Target sequence: MTKYIWRVKTRLPERYLTPCKVLARGKMNTCLVEFEDGYQVTTSRNYVMKWETMQRKLAKRSLKKSDISKNSNA

Starting nanobody sequence: QVQLQESGGGLVQAGGSLRLSCAASGSSFIPHLMGWYRQAPGKLRELVAAITAGRYAFYADSVKGRFTISRDNAKNTVYLQMNSLKAEDTAVYYCNALRSTDYTEYVYWGQGTQVTVSS

Predicted complex (target, then binder):
């Protein structure tokens, strides 16, 4: 099953960056989301992202842009 | 500002274990996500494991069941317990921390620590 992650802090801030599943998709950009502890919420599809998308963002996020380590062999 | 310092890398025989540590300093916040990435020569950097401030962990398929990520929020430190090491685990391992505000993400990287698994 495709793993998603809760991507916003303005809704359910305690669950920010926790894994979840999309159980159903509704009309008007809504979806039913379930977290690993069984908690469910009907919410905007924009509030979740695929884990692979987060992984790519983290792996591709520029060391040049926010590189705080200044060592030349990083 | 935030600095990440890895430790625990080294040379180990296949089937062996290592524990990596990464301490975040200079932070007035607990990072929303901390994780470990690795890069072998000539390959792209790949996620190994990540863990949220609430201790929800994610693993790459290649390490599930062998590696365990954990964190101590009081010390702002993330750990990677690596068991049953294989030659393909040889790489430079980088600690990473993510802090996100609304739509802005701040990503911090450590210098990396070499893990070498010999046959």
């Amino acid at each position: 099953m495709t793993k998603y992650i809760w991507r916003v802090k303005t809704r359910l801030p305690e669950r920010y960056l926790t894994p979840c599943k999309v159980l159903a998709r509704g009309k008007m950009n809504t979806c039913l989301v379930e977290f690993e502890d069984g908690y469910q919420v009907t919410t905007s599809r924009n509030y979740v992202m695929k884990w692979e998308t987060m992984q790519r963002k983290l792996a591709k996020r520029s060391l040049k842009k926010s590189d705080i380590s200044k060592n030349s062999n990083a | 500002q935030v600095q990440l310092q890895e430790s625990g890398g080294g040379l180990v025989q296949a089937g062996g274990s290592l524990r990596l540590s990464c301490a975040a300093s200079g932070s007035s916040f607990i990072p929303h996500l901390m994780g470990w990435y690795r890069q072998a020569p000539g390959k792209l950097r790949e996620l190994v494991a990540a863990i949220t401030a609430g201790r929800y962990a994610f693993y790459a398929d290649s390490v599930k069941g062998r590696f365990t990520i954990s964190r101590d929020n009081a010390k702002n430190t993330v750990y990677l317990q690596m068991n049953s090491l294989k030659a393909e685990d040889t790489a430079v391992y980088y600690c990473n921390a993510l802090r996100s505000t609304d739509y802005t993400e701040y990503v911090y990287w450590g210098q990396g620590t070499q893990v070498t698994v010999s046959s």

The target was a DUF3553 domain-containing protein from a Chloroflexota bacterium. The site comprised a helical stretch from Trp51 to Leu63, strand residues including Leu17 and Thr18, and loop residues including Lys9, Tyr16 and the C-terminal tail. Residues are numbered sequentially along each chain, not by an antibody scheme.

All structures and outcomes described here were predicted computationally, and none was tested experimentally. Each candidate was made by mutating the incumbent, the best nanobody up to that point, and was compared with it. The first incumbent was the starting design, which could not be placed on the target with confidence.

## Candidate 1

Glu105Gln replaced an acid in CDR3, which had no established target partner, with its neutral amide. The mutation was disfavored by the calculation and dropped. The binding mode remained uncertain, so no contact could account for the result.

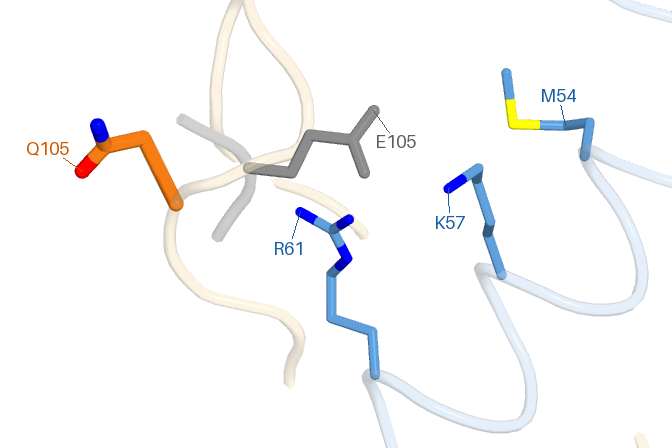
Glu105Gln is shown with target Met54, Lys57 and Arg61; in the close-ups, old side chains are gray, new ones orange and target residues blue. Here and below, any dashes link polar atoms that lie close in one sampled model; the text follows the consensus of the predictions, so the two can differ.

## Candidate 2

Phe58Met exchanged a CDR2 aromatic ring, also without known contacts, for a flexible hydrophobic chain. Predicted binding was essentially unchanged, and the incumbent stayed. With neither version reliably positioned, this said little about the ring's value.

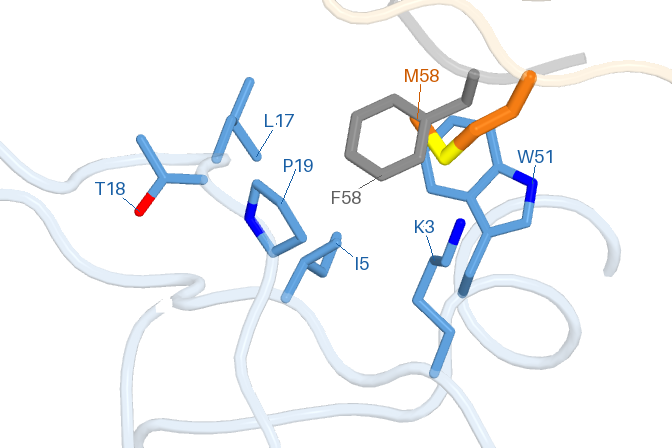
Phe58Met is shown with target Ile5, Leu17, Pro19 and Trp51.

## Candidate 3

Tyr56His/Thr101Trp put a smaller ring in CDR2 and a bulky one in CDR3, at positions with no defined partners. The pair was predicted to destabilize the complex and was discarded. No dependable pose emerged to show which mutation was responsible.

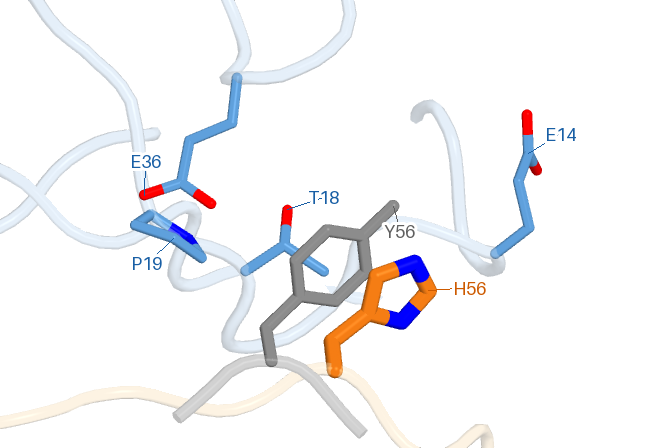
Tyr56His is shown with target Glu14, Thr18, Pro19 and Glu36.

## Candidate 4

Asp102Thr removed a negative charge from CDR3, where the aspartate had no assignable contact. The calculation showed no real preference, and the mutation was not kept. The threonine grazed target Thr10, apparently too lightly to matter.

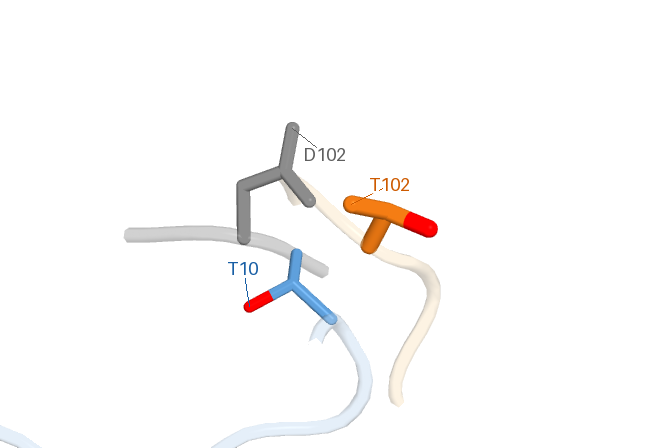
Asp102Thr is shown with target Thr10.

## Candidate 5

Ala50Arg/Tyr56Lys introduced positive charges at CDR2 positions whose partners were unknown. Predicted binding was reduced, and the incumbent was retained. The target is rich in lysine and arginine, so repulsion was plausible, but the uncertain placement could not confirm it.

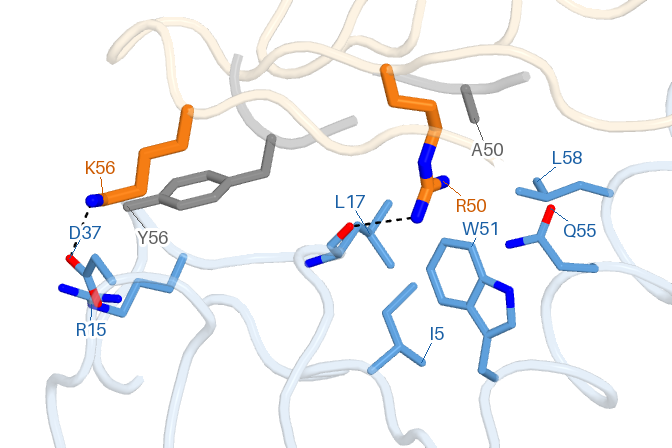
Ala50Arg/Tyr56Lys is shown with target Arg15, Leu17, Asp37, Trp51 and Leu58.

## Candidate 6

Tyr56Gly/Val107Ile removed a CDR2 side chain and slightly enlarged one in CDR3, neither having a known contact. The calculation disfavored this pair, which was set aside without yielding a clear pose. Every candidate lacking Tyr56 had fared worse, hinting that the tyrosine was useful, although each carried a second mutation.

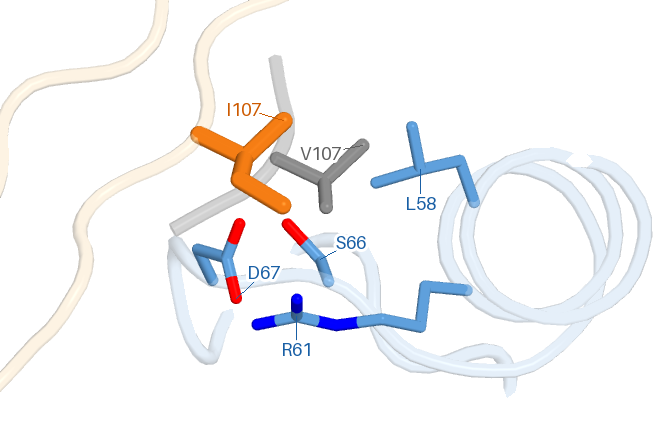
Val107Ile is shown with target Leu58, Arg61, Ser66 and Asp67.

## Candidate 7

Leu98Val/Thr101Glu shortened a hydrophobic residue and added an acid in CDR3, again without prior contacts as a guide. Together they reduced predicted binding and were rejected. The nanobody's position stayed unresolved, leaving the loss unexplained.

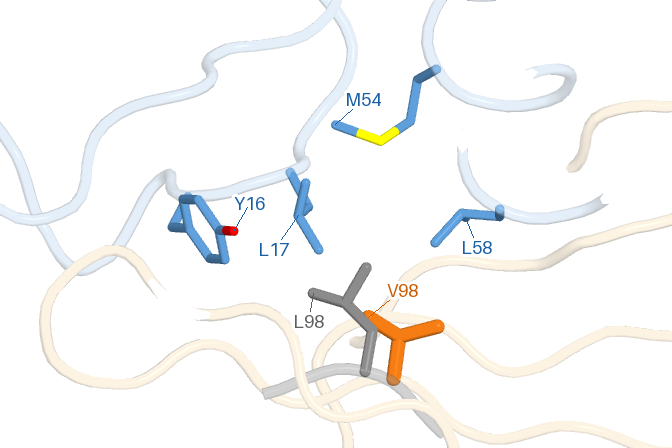
Leu98Val is shown with target Tyr16, Leu17, Met54 and Leu58.

## Candidate 8

Thr101Arg placed a long, basic side chain in CDR3 in place of a threonine with no established partner. It was neither favored nor disfavored, and was not adopted. The position seemed tolerant of arginine, though the complex was still poorly defined.

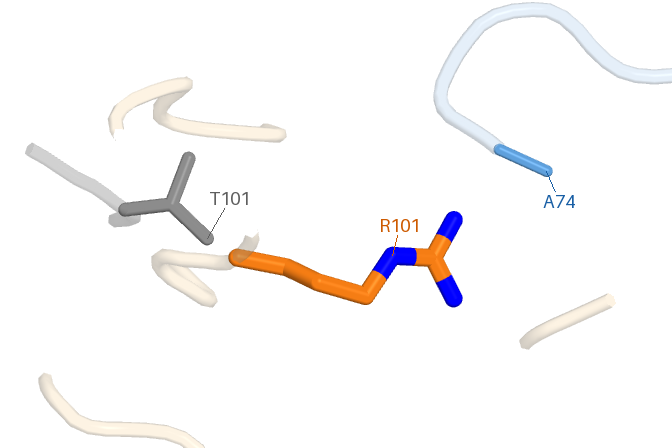
Thr101Arg is shown with target Ala74, with the old binder laid onto the new pose.

## Candidate 9

Leu33Glu replaced a hydrophobic CDR1 residue, which had no assignable contacts, with an acid. Predicted binding was greatly improved, and this candidate became the incumbent.

The nanobody now adopted a confident pose. Glu33 packed against target Leu17 and Met54 and formed a salt bridge with target Arg61. Glutamate probably suited this spot because its methylene groups could lie against hydrophobic residues while its carboxylate reached a positive charge. Leucine could have supplied only the packing.

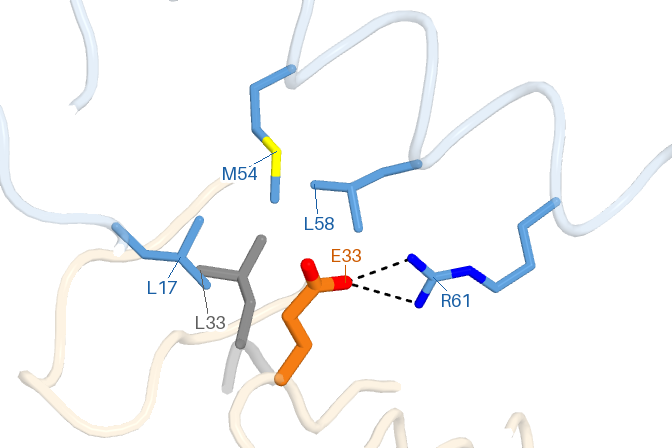
Leu33Glu is shown with target Leu17, Met54, Leu58 and Arg61.

## Candidate 10

Ser100Asn/Thr104Gly altered CDR3, where Ser100 had rested against target Lys9 and Tyr16 and Thr104 had no persistent contact. The pair was favored by the calculation, and both mutations were carried forward.

Asn100 kept the packing and added a backbone hydrogen bond to Lys9 and a hydrogen bond to Tyr16. Gly104 still had no steady partner. The new bonds offered the readiest explanation, but glycine may also have eased the loop into position, and the effects were not separated.

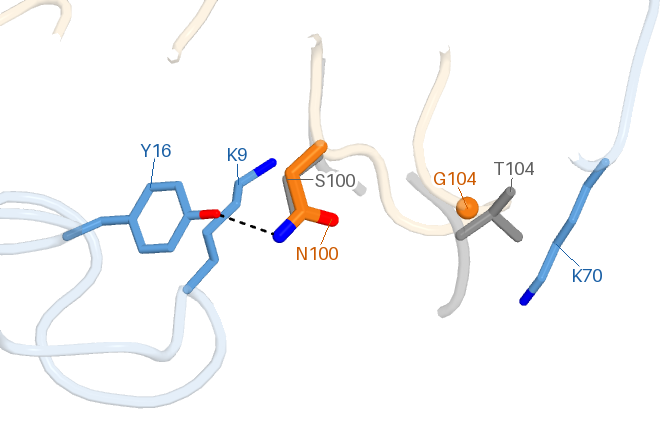
Ser100Asn/Thr104Gly is shown with target Lys9, Tyr16 and Lys70.

## Candidate 11

Thr52Phe/Asn96Glu changed a CDR2 threonine that packed on target Leu17 and a CDR3 asparagine that hydrogen-bonded to target Arg61. These mutations were predicted to destabilize the complex severely and were dropped.

The pose was no longer reliable. Phenylalanine may have been too large beside Leu17. Glutamate could in principle have paired with Arg61, but it was longer than asparagine and might have been repelled by the binder's Glu33, already bound to that arginine.

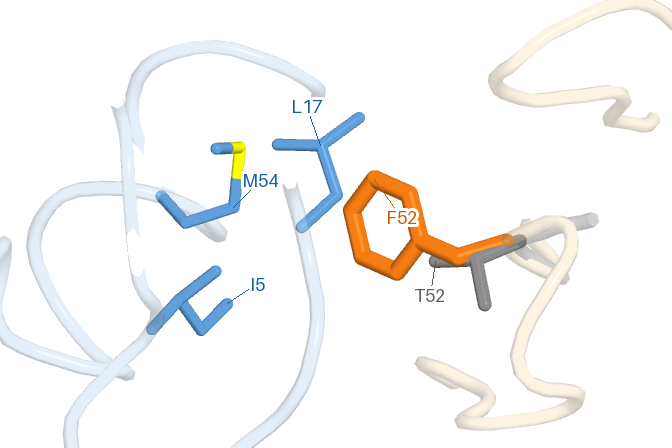
Thr52Phe is shown with target Ile5, Leu17 and Met54.

## Candidate 12

Gly104Thr/Tyr108Arg restored the original threonine at a CDR3 position without lasting contacts and replaced a tyrosine that only brushed target Ala74. Predicted binding fell sharply, so the incumbent stood.

The defined binding mode disappeared, which such marginal contacts did not explain. Thr104 had been compatible with a confident pose in candidate 9, so the arginine, or the combination with the altered loop, may have been responsible.

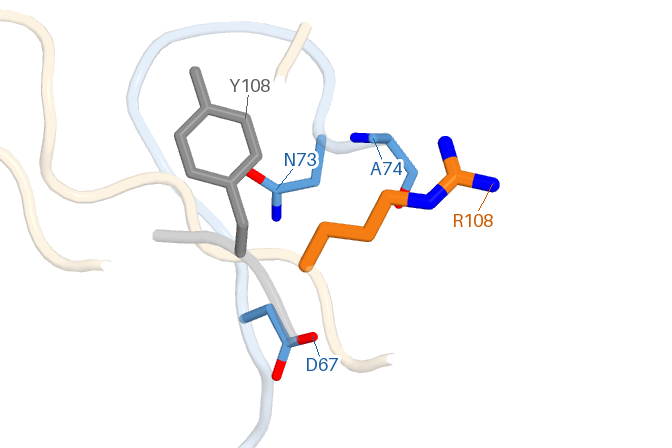
Tyr108Arg is shown with target Asp67, Asn73 and Ala74, with the variant laid onto the earlier design's pose.

## Candidate 13

Tyr108Lys replaced the same tyrosine at the edge of target Ala74, this time alone. Predicted binding was about the same, and the tyrosine was kept. Lysine made only glancing contact with target Asn71 and Asn73. The position appeared peripheral, and positive charge there was unlikely by itself to explain the preceding result.

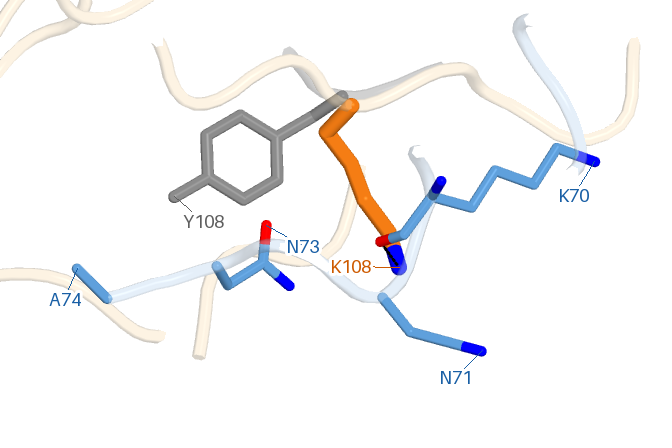
Tyr108Lys is shown with target Lys70, Asn71, Asn73 and Ala74.

## Candidate 14

His32Trp/Glu105Tyr introduced large aromatic residues in CDR1 and CDR3. His32 had packed against target Lys9 and Tyr16, while Glu105 had lightly touched target Lys57. The calculation strongly disfavored the pair, and it was discarded.

The nanobody could no longer be placed with confidence. Tryptophan may have crowded Lys9 and Tyr16. Tyrosine also removed an acid near a basic helix, a possible cost consistent with the result for Glu105Gln.

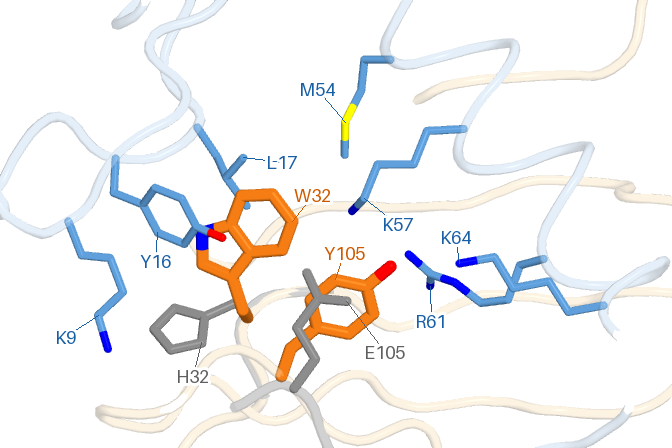
His32Trp/Glu105Tyr is shown with target Lys9, Tyr16, Lys57 and Arg61, with the variant laid onto the earlier design's pose.

## Candidate 15

Ala50Leu/Phe58Tyr enlarged CDR2 residues facing the target helix. Ala50 had lain against target Leu58, and the binder's Phe58 against target Trp51, Met54, Gln55 and Leu58. A large reduction in predicted binding followed, and neither mutation was kept.

No trustworthy pose remained. This largely hydrophobic patch may already have been filled, leaving little room for leucine or for a hydroxyl needing a polar partner. Crowding would also fit the earlier candidate containing Ala50Arg.

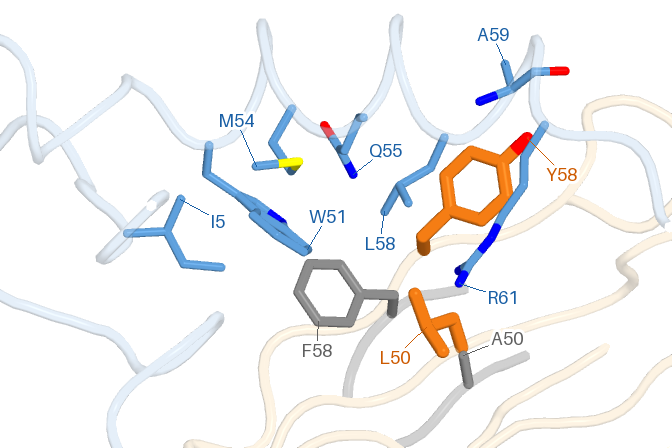
Ala50Leu/Phe58Tyr is shown with target Trp51, Met54, Gln55 and Leu58.

## Candidate 16

Asn100Tyr/Val107Lys replaced the CDR3 asparagine that packed on and hydrogen-bonded to target Lys9 and Tyr16, together with a valine that skimmed target Arg61 and Asn73. The pair was predicted to be strongly destabilizing and was rejected.

The binding mode again became uncertain. Tyrosine may not have fitted where the smaller serine and asparagine had, and lysine brought a like charge toward Arg61. Either could have caused the loss.

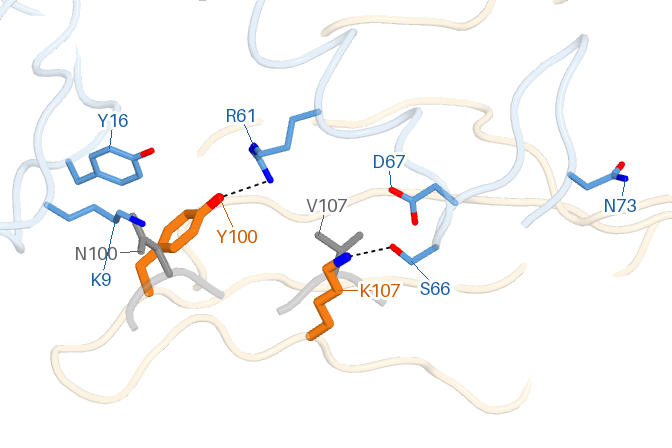
Asn100Tyr/Val107Lys is shown with target Lys9, Tyr16, Arg61 and Asn73.

## Candidate 17

Glu33Gln/Leu98Gly neutralized the CDR1 acid and removed a CDR3 side chain. In the incumbent, Glu33 packed on target Leu17 and Met54 and formed salt bridges with Lys57 and Arg61, while Leu98 lay against Arg61. Predicted binding was greatly reduced, and the incumbent remained.

Gln33 barely reached target Leu17, Leu58 and Arg61, Gly98 only grazed Arg61, and Asn100 lost its packing on Lys9. Elsewhere, the binder's Tyr56 gained packing on Trp51, Val107 packed on Arg61, and Glu105 formed a salt bridge with that arginine, but these did not compensate. Since glutamine is close to glutamate in shape, the result suggested that charge mattered at position 33, although losing Leu98 may have contributed.

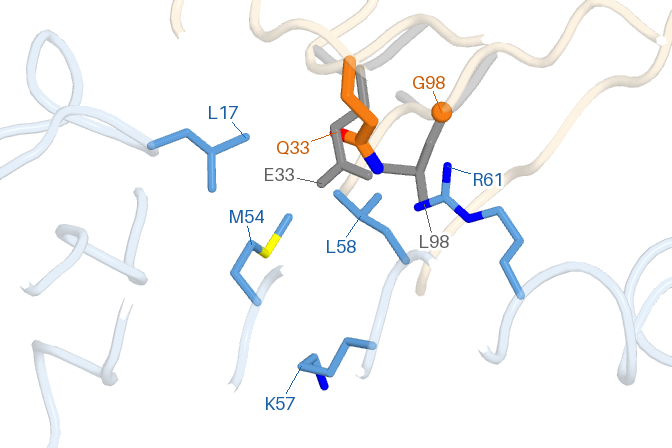
Glu33Gln/Leu98Gly is shown with target Leu17, Met54, Lys57, Leu58 and Arg61.

## Candidate 18

His32Asp/Gly54Arg placed an acid in CDR1 and a base in CDR2. His32 had packed on target Lys9 and Tyr16, whereas Gly54 had no stable contact. The pair was predicted to stabilize the complex, and this candidate became the incumbent.

Asp32 formed a salt bridge with Lys9 while preserving the packing on Tyr16. Arg54 packed against target Glu14 and Thr18 and hydrogen-bonded to the Glu14 backbone. A compact acid probably suited Lys9 better than histidine or tryptophan, and the long arginine reached surface that glycine could not. Either or both may have produced the gain.

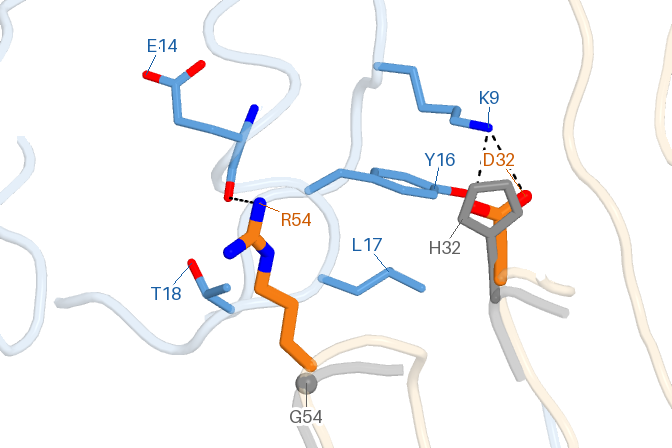
His32Asp/Gly54Arg is shown with target Lys9, Glu14, Tyr16 and Thr18.

## Candidate 19

Thr101Ser/Tyr106Arg changed CDR3 residues that made no sustained contact with the target. Predicted binding was effectively unchanged, and the mutations were not adopted. Neither new residue found a steady partner, suggesting that both positions lay outside the working interface.

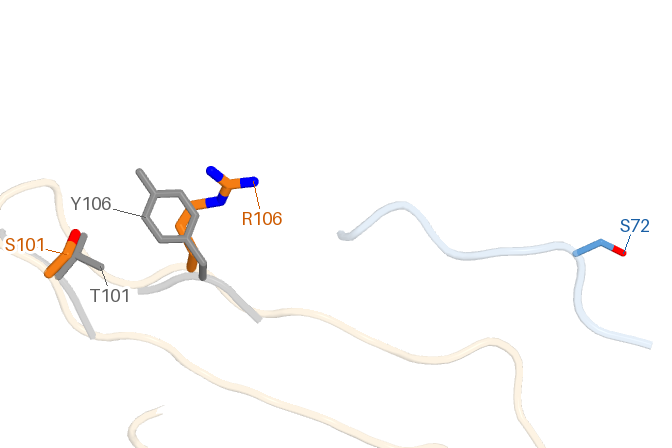
Thr101Ser/Tyr106Arg is shown with target Ser72.

## The final design

Candidate 18 was the best design overall, carrying His32Asp/Leu33Glu/Gly54Arg/Ser100Asn/Thr104Gly. Its predicted binding was far better than that of the starting nanobody, and its interface was modelled with confidence.

Final sequence: QVQLQESGGGLVQAGGSLRLSCAASGSSFIPDEMGWYRQAPGKLRELVAAITARRYAFYADSVKGRFTISRDNAKNTVYLQMNSLKAEDTAVYYCNALRNTDYGEYVYWGQGTQVTVSS

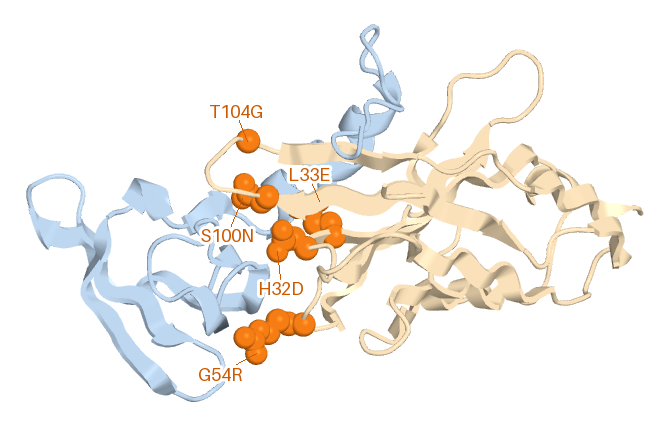
The final complex is shown with the target in pale blue, the binder in pale orange and side chains differing from the start as orange spheres.

## What the target wants from a binder

The predictions favored acids placed against the target's basic residues. The clearest case was glutamate at binder position 33, which packed on Leu17 and Met54 while pairing with Lys57 and Arg61; it was the only mutation to improve predicted binding when tested alone. In the final model, Asp32 paired with target Lys9 and Glu105 with target Lys57. The binder's Asn96 hydrogen-bonded to Arg61, against which Leu98, Val107 and Trp109 packed.

Along the target helix, the models favored close hydrophobic packing, with a small residue at binder position 50 and phenylalanine at 58. Framework residues Tyr37, Arg45 and Leu47 extended this contact across target Leu58, Ala59 and Ser62. Beside target Lys9 and Tyr16, a compact hydrogen-bonding residue such as Asn100 was preferred. CDR2 covered the neighboring surface, with Thr52 on Leu17, Arg54 reaching Glu14, and Tyr56 packing on Thr18, Pro19 and Trp51 while hydrogen-bonding to Glu36.

The predictions argued against neutralizing binder positions 33 or 105, replacing Tyr56, adding bulk at 32, 50, 52 or 100, and placing positive charge near target Arg61. Most of these cautions came from paired mutations and remained inferences. Binder positions 101, 106 and 108 accepted some substitutions but offered no predicted gain.